The starting design was a nanobody that sat across helices and a strand edge of an antibiotic biosynthesis monooxygenase from Alphaproteobacteria. Structures and binding outcomes here were all computed, and none was tested experimentally.

Target sequence: MTHTFFNIITLPEGDDTEALKAWAAVGDWMEQQPGFLGSTLYRNRRQPNTLINKGRYETEDSFMASVKNPEFQRLSQVLTDLGVERLAGLYDEIKSFGAGGN

Starting nanobody: QVQLQESGGGLVQAGGSLRLSCAASGHTSSIKIVGWFRQAPGKEREFVGAIILRYEITSYADSVKDRFTISRDNAKNTVYLEMNNLKPEDTAVYYCAAPTWATFFFDEPELYQYWGQGTQVTVSS

The two are predicted to dock like this:
């Protein structure tokens, strides 16, 4: 079983180069953490400063260990200081619908 | 660079009510969530409830659900904890806290960077 994480992200208006660089730094650090299974960052087509990050972890404990780590908190503070808003959590699948399958 | 200050604690009879305030100062635009925690003597710090300020989404510990209400005023730098039908087991020092980023993990105190000094609430039987 894997644990799905979504982070709803609002970037500051205007040039988001430093914000995306700061985001990549968090991702680079997270790739080295035990239990991280990968993540993908998506940009909203009609609201380009709105992003969603979908990530997966082996366990809730592995996710919590990563976000409680002082290095994560330092990297996360850089995002906060740049005005990057985030709303994050773990999500359970409720329903699934398949194209062409039963 | 963010300071939080609780006020409104005191002595109250069981069944009574109190309203606590959490005033924020400093770099307050960075505050997106305010959480309330409490600590009774000899016990671990316990989650009480939290509010996501932008959406006014609230969450509460089961032990206080339906008795406590968290709200904010129009100034947006003060959050309230309204406590009704108080019980002796609600006796504790109450803290407000804020994390550096918004999460639905409201009950995880290690995700909160900024903490107030605390205000004592004592509920007598």
């Amino acid at each position: 079983m894997t644990h799905t994480f979504f982070n709803i992200i609002t970037l500051p208006e205007g040039d988001d180069t430093e914000a995306l660089k700061a985001w990549a730094a968090v991702g680079d650090w997270m790739e080295q953490q035990p239990g991280f299974l990968g993540s993908t960052l998506y940009r909203n087509r009609r609201q380009p400063n709105t992003l969603i990050n979908k990530g997966r972890y082996e366990t809730e404990d592995s996710f919590m260990a990563s976000v409680k780590n002082p290095e994560f908190q330092r990297l996360s503070q850089v995002l906060t200081d740049l005005g990057v808003e985030r709303l994050a959590g773990l999500y359970d699948e409720i329903k699934s619908f398949g194209a062409g399958g039963n | 660079q963010v300071q939080l200050q609780e006020s409104g604690g005191g002595l109250v009879q069981a069944g009574g009510s109190l309203r606590l305030s959490c005033a924020a100062s400093g770099h307050t635009s960075s505050i997106k969530i305010v959480g309330w925690f409490r600590q009774a003597p000899g016990k671990e710090r316990e989650f009480v409830g939290a509010i996501i300020l932008r959406y006014e989404i609230t969450s509460y510990a089961d032990s206080v659900k339906d008795r406590f209400t968290i709200s904010r005023d129009n100034a947006k730098n003060t959050v309230y904890l309204e406590m009704n039908n108080l019980k002796p087991e609600d006796t504790a020092v109450y803290y407000c806290a804020a994390p550096t980023w918004a999460t639905f993990f409201f009950d995880e105190p290690e995700l909160y960077q900024y903490w107030g000094q605390g205000t004592q609430v004592t509920v007598s039987s």

Numbering runs sequentially along each chain, without an antibody scheme. CDR3 supplied most of the interface: A102 and F104 made backbone hydrogen bonds with target A88, while W101, F105 and L111 covered a largely hydrophobic surface. Binder E108 and E110 formed salt bridges with target K68, as did binder K32 and R54 with target E85. Each step mutated the best design so far, the parent sequence.

With T103I in CDR3, the binder was predicted to grip the target about the same. Threonine had grazed target A88, whereas isoleucine packed against A88 and F63. Losses elsewhere, including binder R54's salt bridge to target E85, may have offset that gain. The parent sequence stayed.

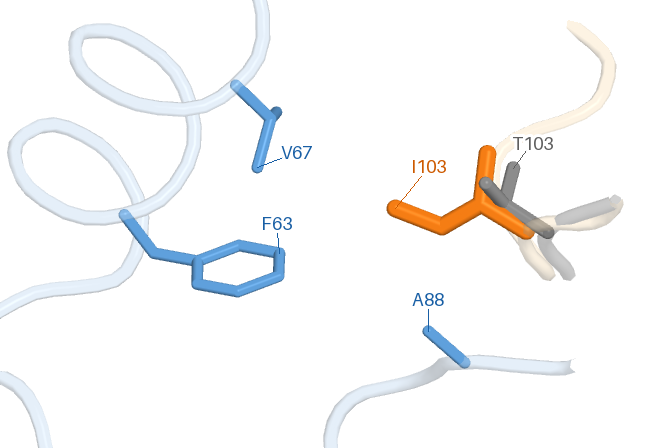
T103I near target F63, V67 and A88, with the old side chain gray, the new one orange and target residues blue. Throughout, dashed lines are the polar contacts of just the one model drawn; the text follows the consensus of the predictions, so the two can differ.

The next step, E110Y in CDR3, impaired predicted binding and was dropped. Glutamate had paired with target K68, a salt bridge that neutral tyrosine cannot make. That is a plausible cause, although the variant could not be placed reliably.

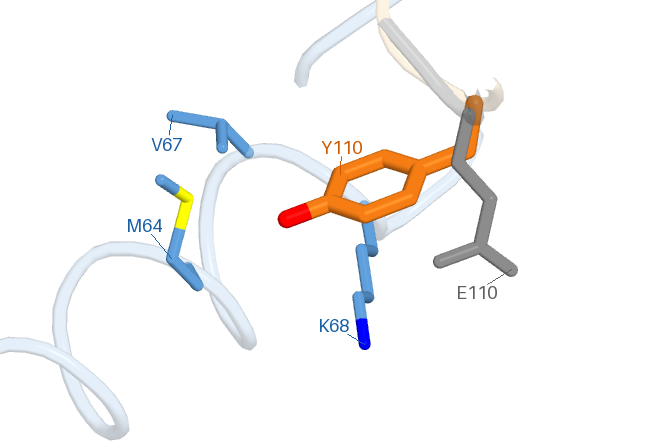
E110Y near target M64, V67 and K68.

For L111V, also in CDR3, predicted binding was greatly impaired. Leucine had rested against target V67 and K68. No dependable pose emerged, but the shorter valine may have failed to reach them. Leucine stayed.

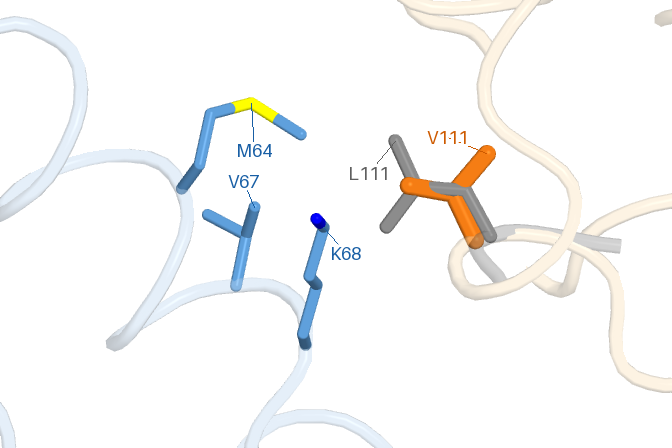
L111V near target M64, V67 and K68.

Introducing F104I/L111D sharply lowered predicted affinity and left the pose uncertain. Binder F104 had lain against target L87, and aspartate at 111 would put a charge beside hydrophobic target V67. Either mutation could have been responsible, and both were discarded.

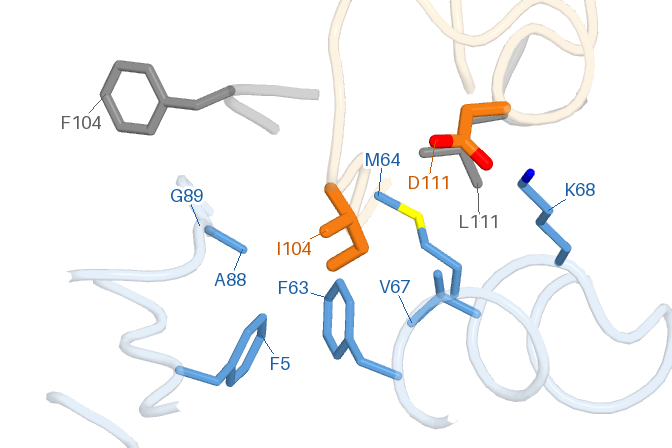
F104I/L111D laid onto the parent's pose, near target F5, F63, M64, V67, K68, A88 and G89.

F104L/Y114F made the nanobody bind far worse in the model, with no trustworthy placement. Binder Y114, late in CDR3, had only brushed target Q77, while F104 was more closely engaged. Their effects could not be separated, and neither mutation was kept.

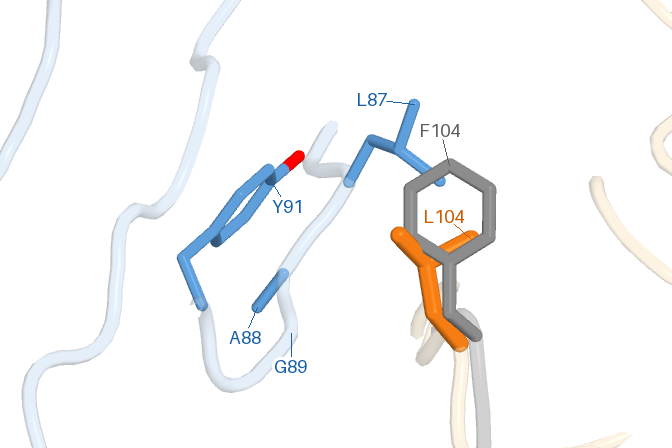
F104L near target L87, A88, G89 and Y91.

With S30R/Q113N, the binder was predicted to grip better. In CDR1, serine had scarcely reached target T80, but the long, positive arginine formed a salt bridge with target D81. CDR3 position 113 skimmed target Q73 both before and after. The salt bridge is the likelier explanation, though it was not isolated. This pair became the parent sequence.

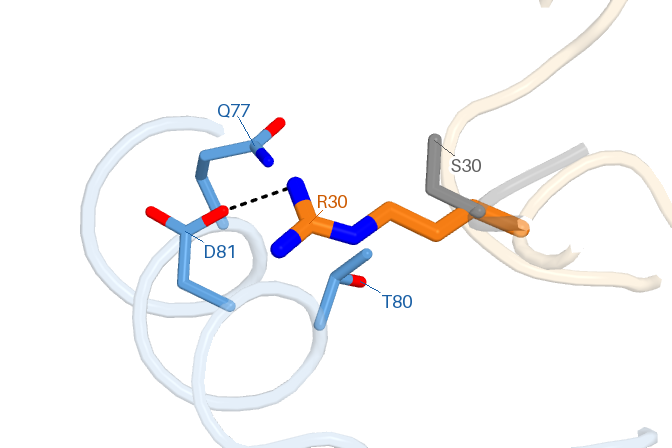
S30R near target Q77, T80 and D81.

T103I, tried on this new parent, impaired predicted binding. Isoleucine again added target F63 to the A88 contact, while binder F105 lost target F5 and picked up E60. Crowding of that neighbor is one possibility, and more contact evidently did not guarantee a better fit. Threonine stayed.

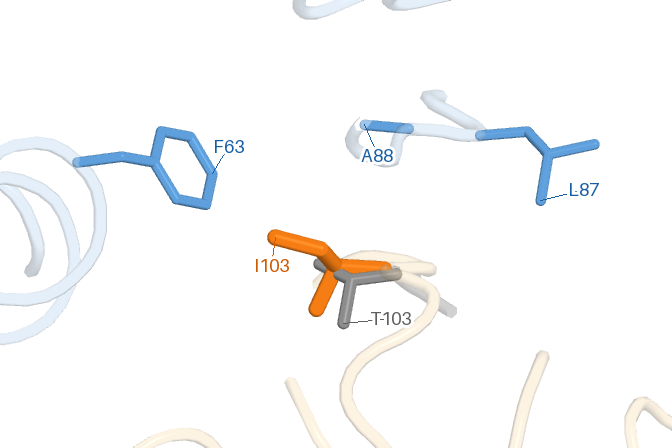
T103I near target F63, L87 and A88.

The A102M/F104I variant was severely impaired in predicted binding and was rejected. Both original residues had packed against target L87 and hydrogen-bonded to the A88 backbone. Bulkier or branched side chains might disturb this close pairing, but there was no reliable pose to check.

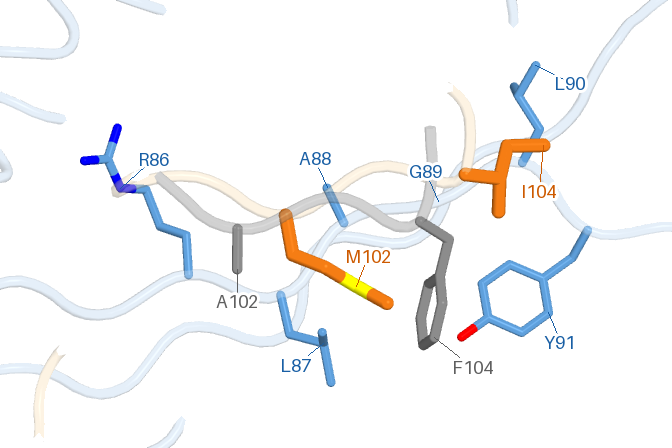
A102M/F104I near target R86, L87, A88, G89, L90 and Y91.

Introducing T100P/T103Y into CDR3 lowered predicted affinity. Proline kept the backbone hydrogen bond to target T80 but lost packing on Q77, and tyrosine only grazed target L87 and A88. Binder W101 left target V67 and bonded to S76, suggesting that the loop had shifted. The parent sequence stayed.

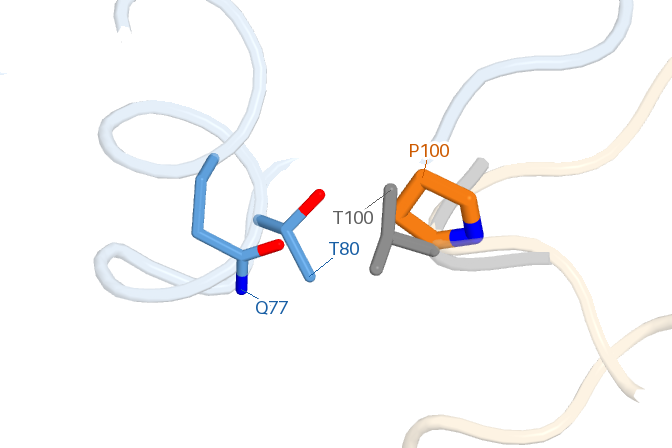
T100P near target Q77 and T80.

E110D/L111Y made the modelled binding much weaker, and no convincing pose remained. Aspartate kept the negative charge but had less reach toward target K68, while tyrosine may have been too large beside target V67. Both were dropped.

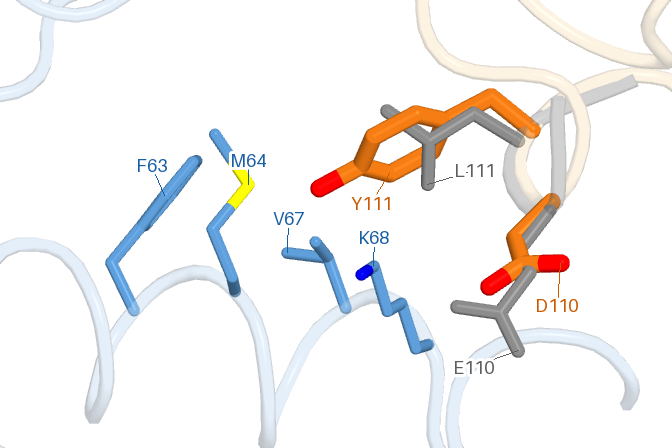
E110D/L111Y near target F63, M64, V67 and K68.

With T103N, the binder was expected to grip better. Asparagine packed on target A88 as threonine had, and binder F104 gained contact with target G89. A compact polar residue may suit this turn of the loop, although the contacts hardly explain the gain. N103 was carried forward.

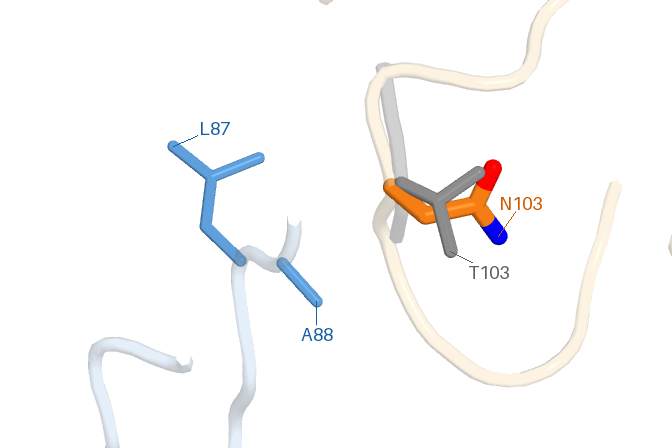
T103N near target L87 and A88.

P99K, in CDR3, improved predicted binding and joined the parent sequence. Neither residue touched the target consistently, but neighboring T100 gained a hydrogen bond to target Q77, and binder L111 regained contact with target K68. Removing proline's rigid ring may have let the loop settle differently.

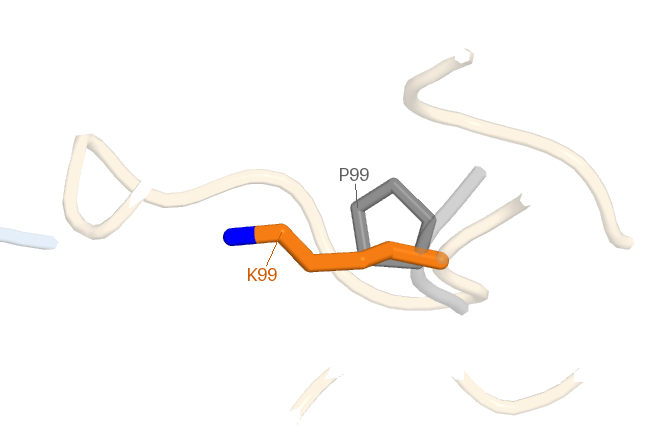
P99K, with no target residue close enough to draw.

For E56G in CDR2, predicted binding was essentially unchanged. Neither glutamate nor glycine made lasting contact with the target, so there was probably little to lose. The mutation was not kept.

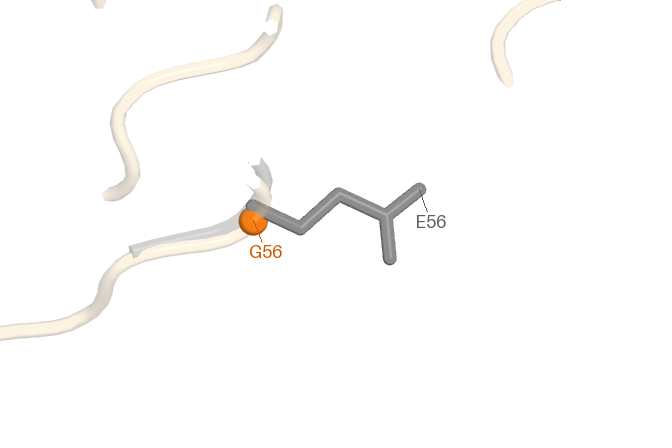
E56G, with no target residue close enough to draw.

Introducing D107G left predicted affinity about where it was. Although it lay in CDR3, this position had no persistent target contact with either residue. The parent sequence stayed.

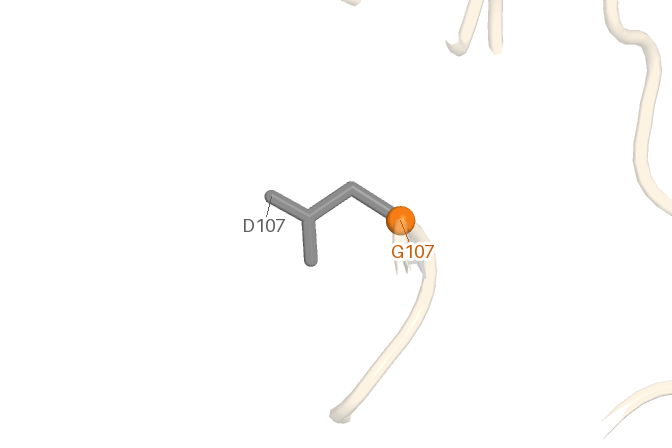
D107G, with no target residue close enough to draw.

W101F/F104T made the nanobody bind much the same in the model and was not adopted. The smaller ring at 101 kept target F72, R86 and A88 but lost F5 and V67. Threonine at 104 gave up target L87 while preserving the backbone bond to A88. An aromatic ring at 104 was therefore dispensable, at least in this combination.

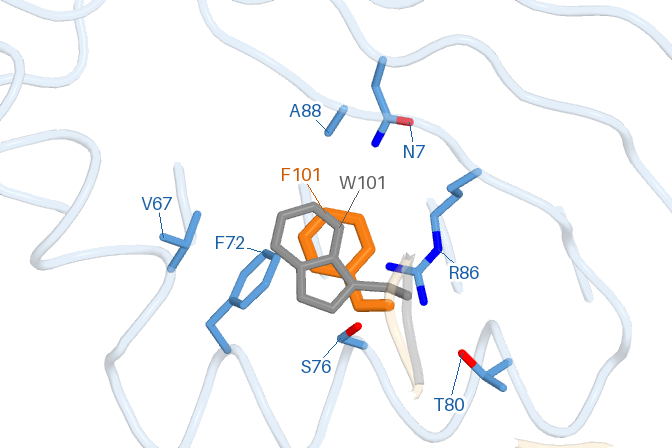
W101F near target N7, V67, F72, S76, T80, R86 and A88.

With T100S/W101E, the binder was predicted to grip worse. Serine kept the hydrogen bonds to target Q77 and T80 but lost packing on Q77. Glutamate bonded to target S76 and touched R86, yet gave up tryptophan's hydrophobic contacts, and binder A102 lost its backbone bond to target A88. A charged side chain probably suited this site poorly. Both mutations were dropped.

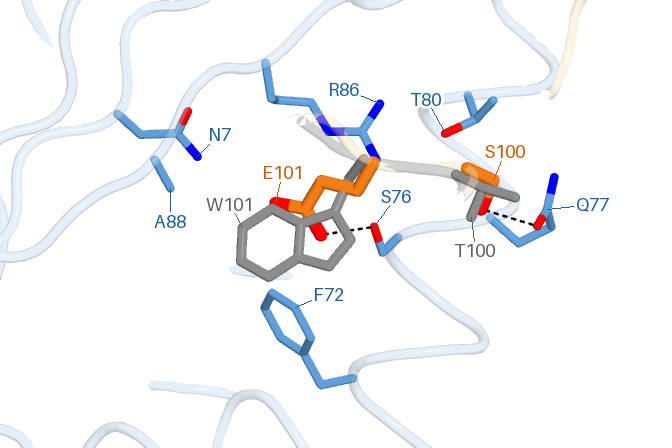
T100S/W101E near target N7, F72, S76, Q77, T80, R86 and A88.

R54I/F104V greatly impaired predicted binding and was rejected. In CDR2, isoleucine lost arginine's packing and salt bridge with target E85. Valine kept the backbone bond to target A88 but lost L87. Since similarly shaped threonine had been tolerated at 104, losing the arginine may have mattered more, though this was not tested alone.

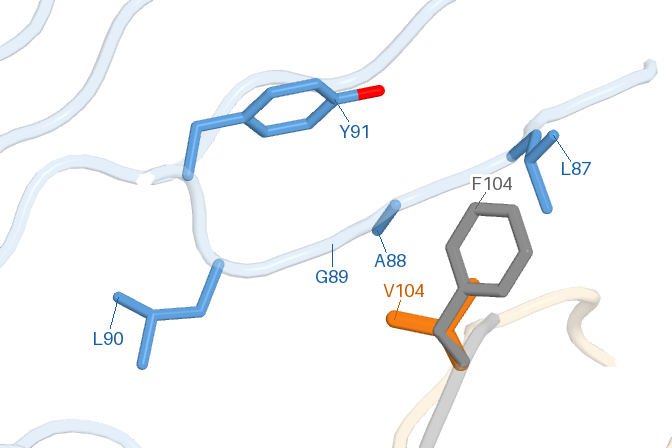
F104V near target L87, A88, G89, L90 and Y91.

For I33T/P109E, predicted binding was improved, and the pair was kept. Neither position, in CDR1 and CDR3 respectively, held a target contact before or after. Binder R30 gained packing on target Q77 and binder F105 on target F5, suggesting an indirect effect on loop shape that cannot be assigned to either mutation.

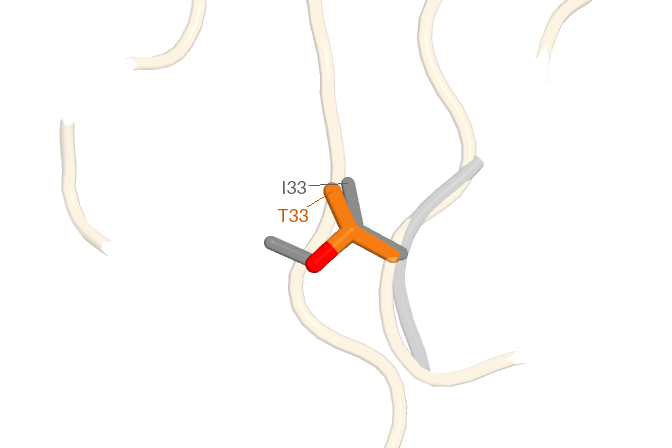
I33T, with no target residue close enough to draw.

The best design overall carried S30R/I33T/P99K/T103N/P109E/Q113N. It was predicted to bind far better than the start, with a confidently modelled interface.

Final nanobody: QVQLQESGGGLVQAGGSLRLSCAASGHTSRIKTVGWFRQAPGKEREFVGAIILRYEITSYADSVKDRFTISRDNAKNTVYLEMNNLKPEDTAVYYCAAKTWANFFFDEEELYNYWGQGTQVTVSS

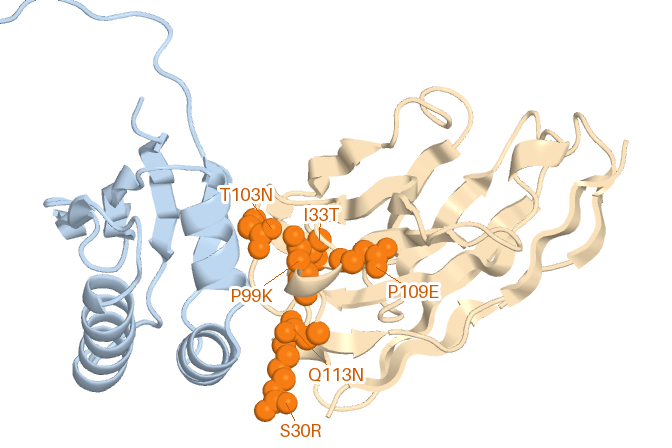
The final complex, with the target pale blue, the binder pale orange and side chains that differ from the start as orange spheres.

The predictions favored a CDR3 whose backbone paired with target A88 through positions 102 and 104, surrounded by well-fitted hydrophobic side chains. That meant an aromatic residue at 101 against target F72 and R86, and leucine at 111 against target V67. Binder F105 covered target F63, M64 and L90 but was never varied. Alanine at 102 and phenylalanine at 104 remained the safest choices, although they were only ever mutated in pairs. At 103, asparagine fared better than threonine or larger side chains.

Around this core, the predictions favored complementary polar residues: glutamates at 108 and 110 for target K68, arginine at 30 for target D81, basic residues at 32 and 54 near target E85, and threonine at 100 beside target Q77 and T80. Mutations just outside the interface, including replacements of CDR3 prolines, also accompanied gains. The models argued against resizing L111, replacing E110, putting a negative charge at 101, and adding hydrophobic bulk merely to make more contact.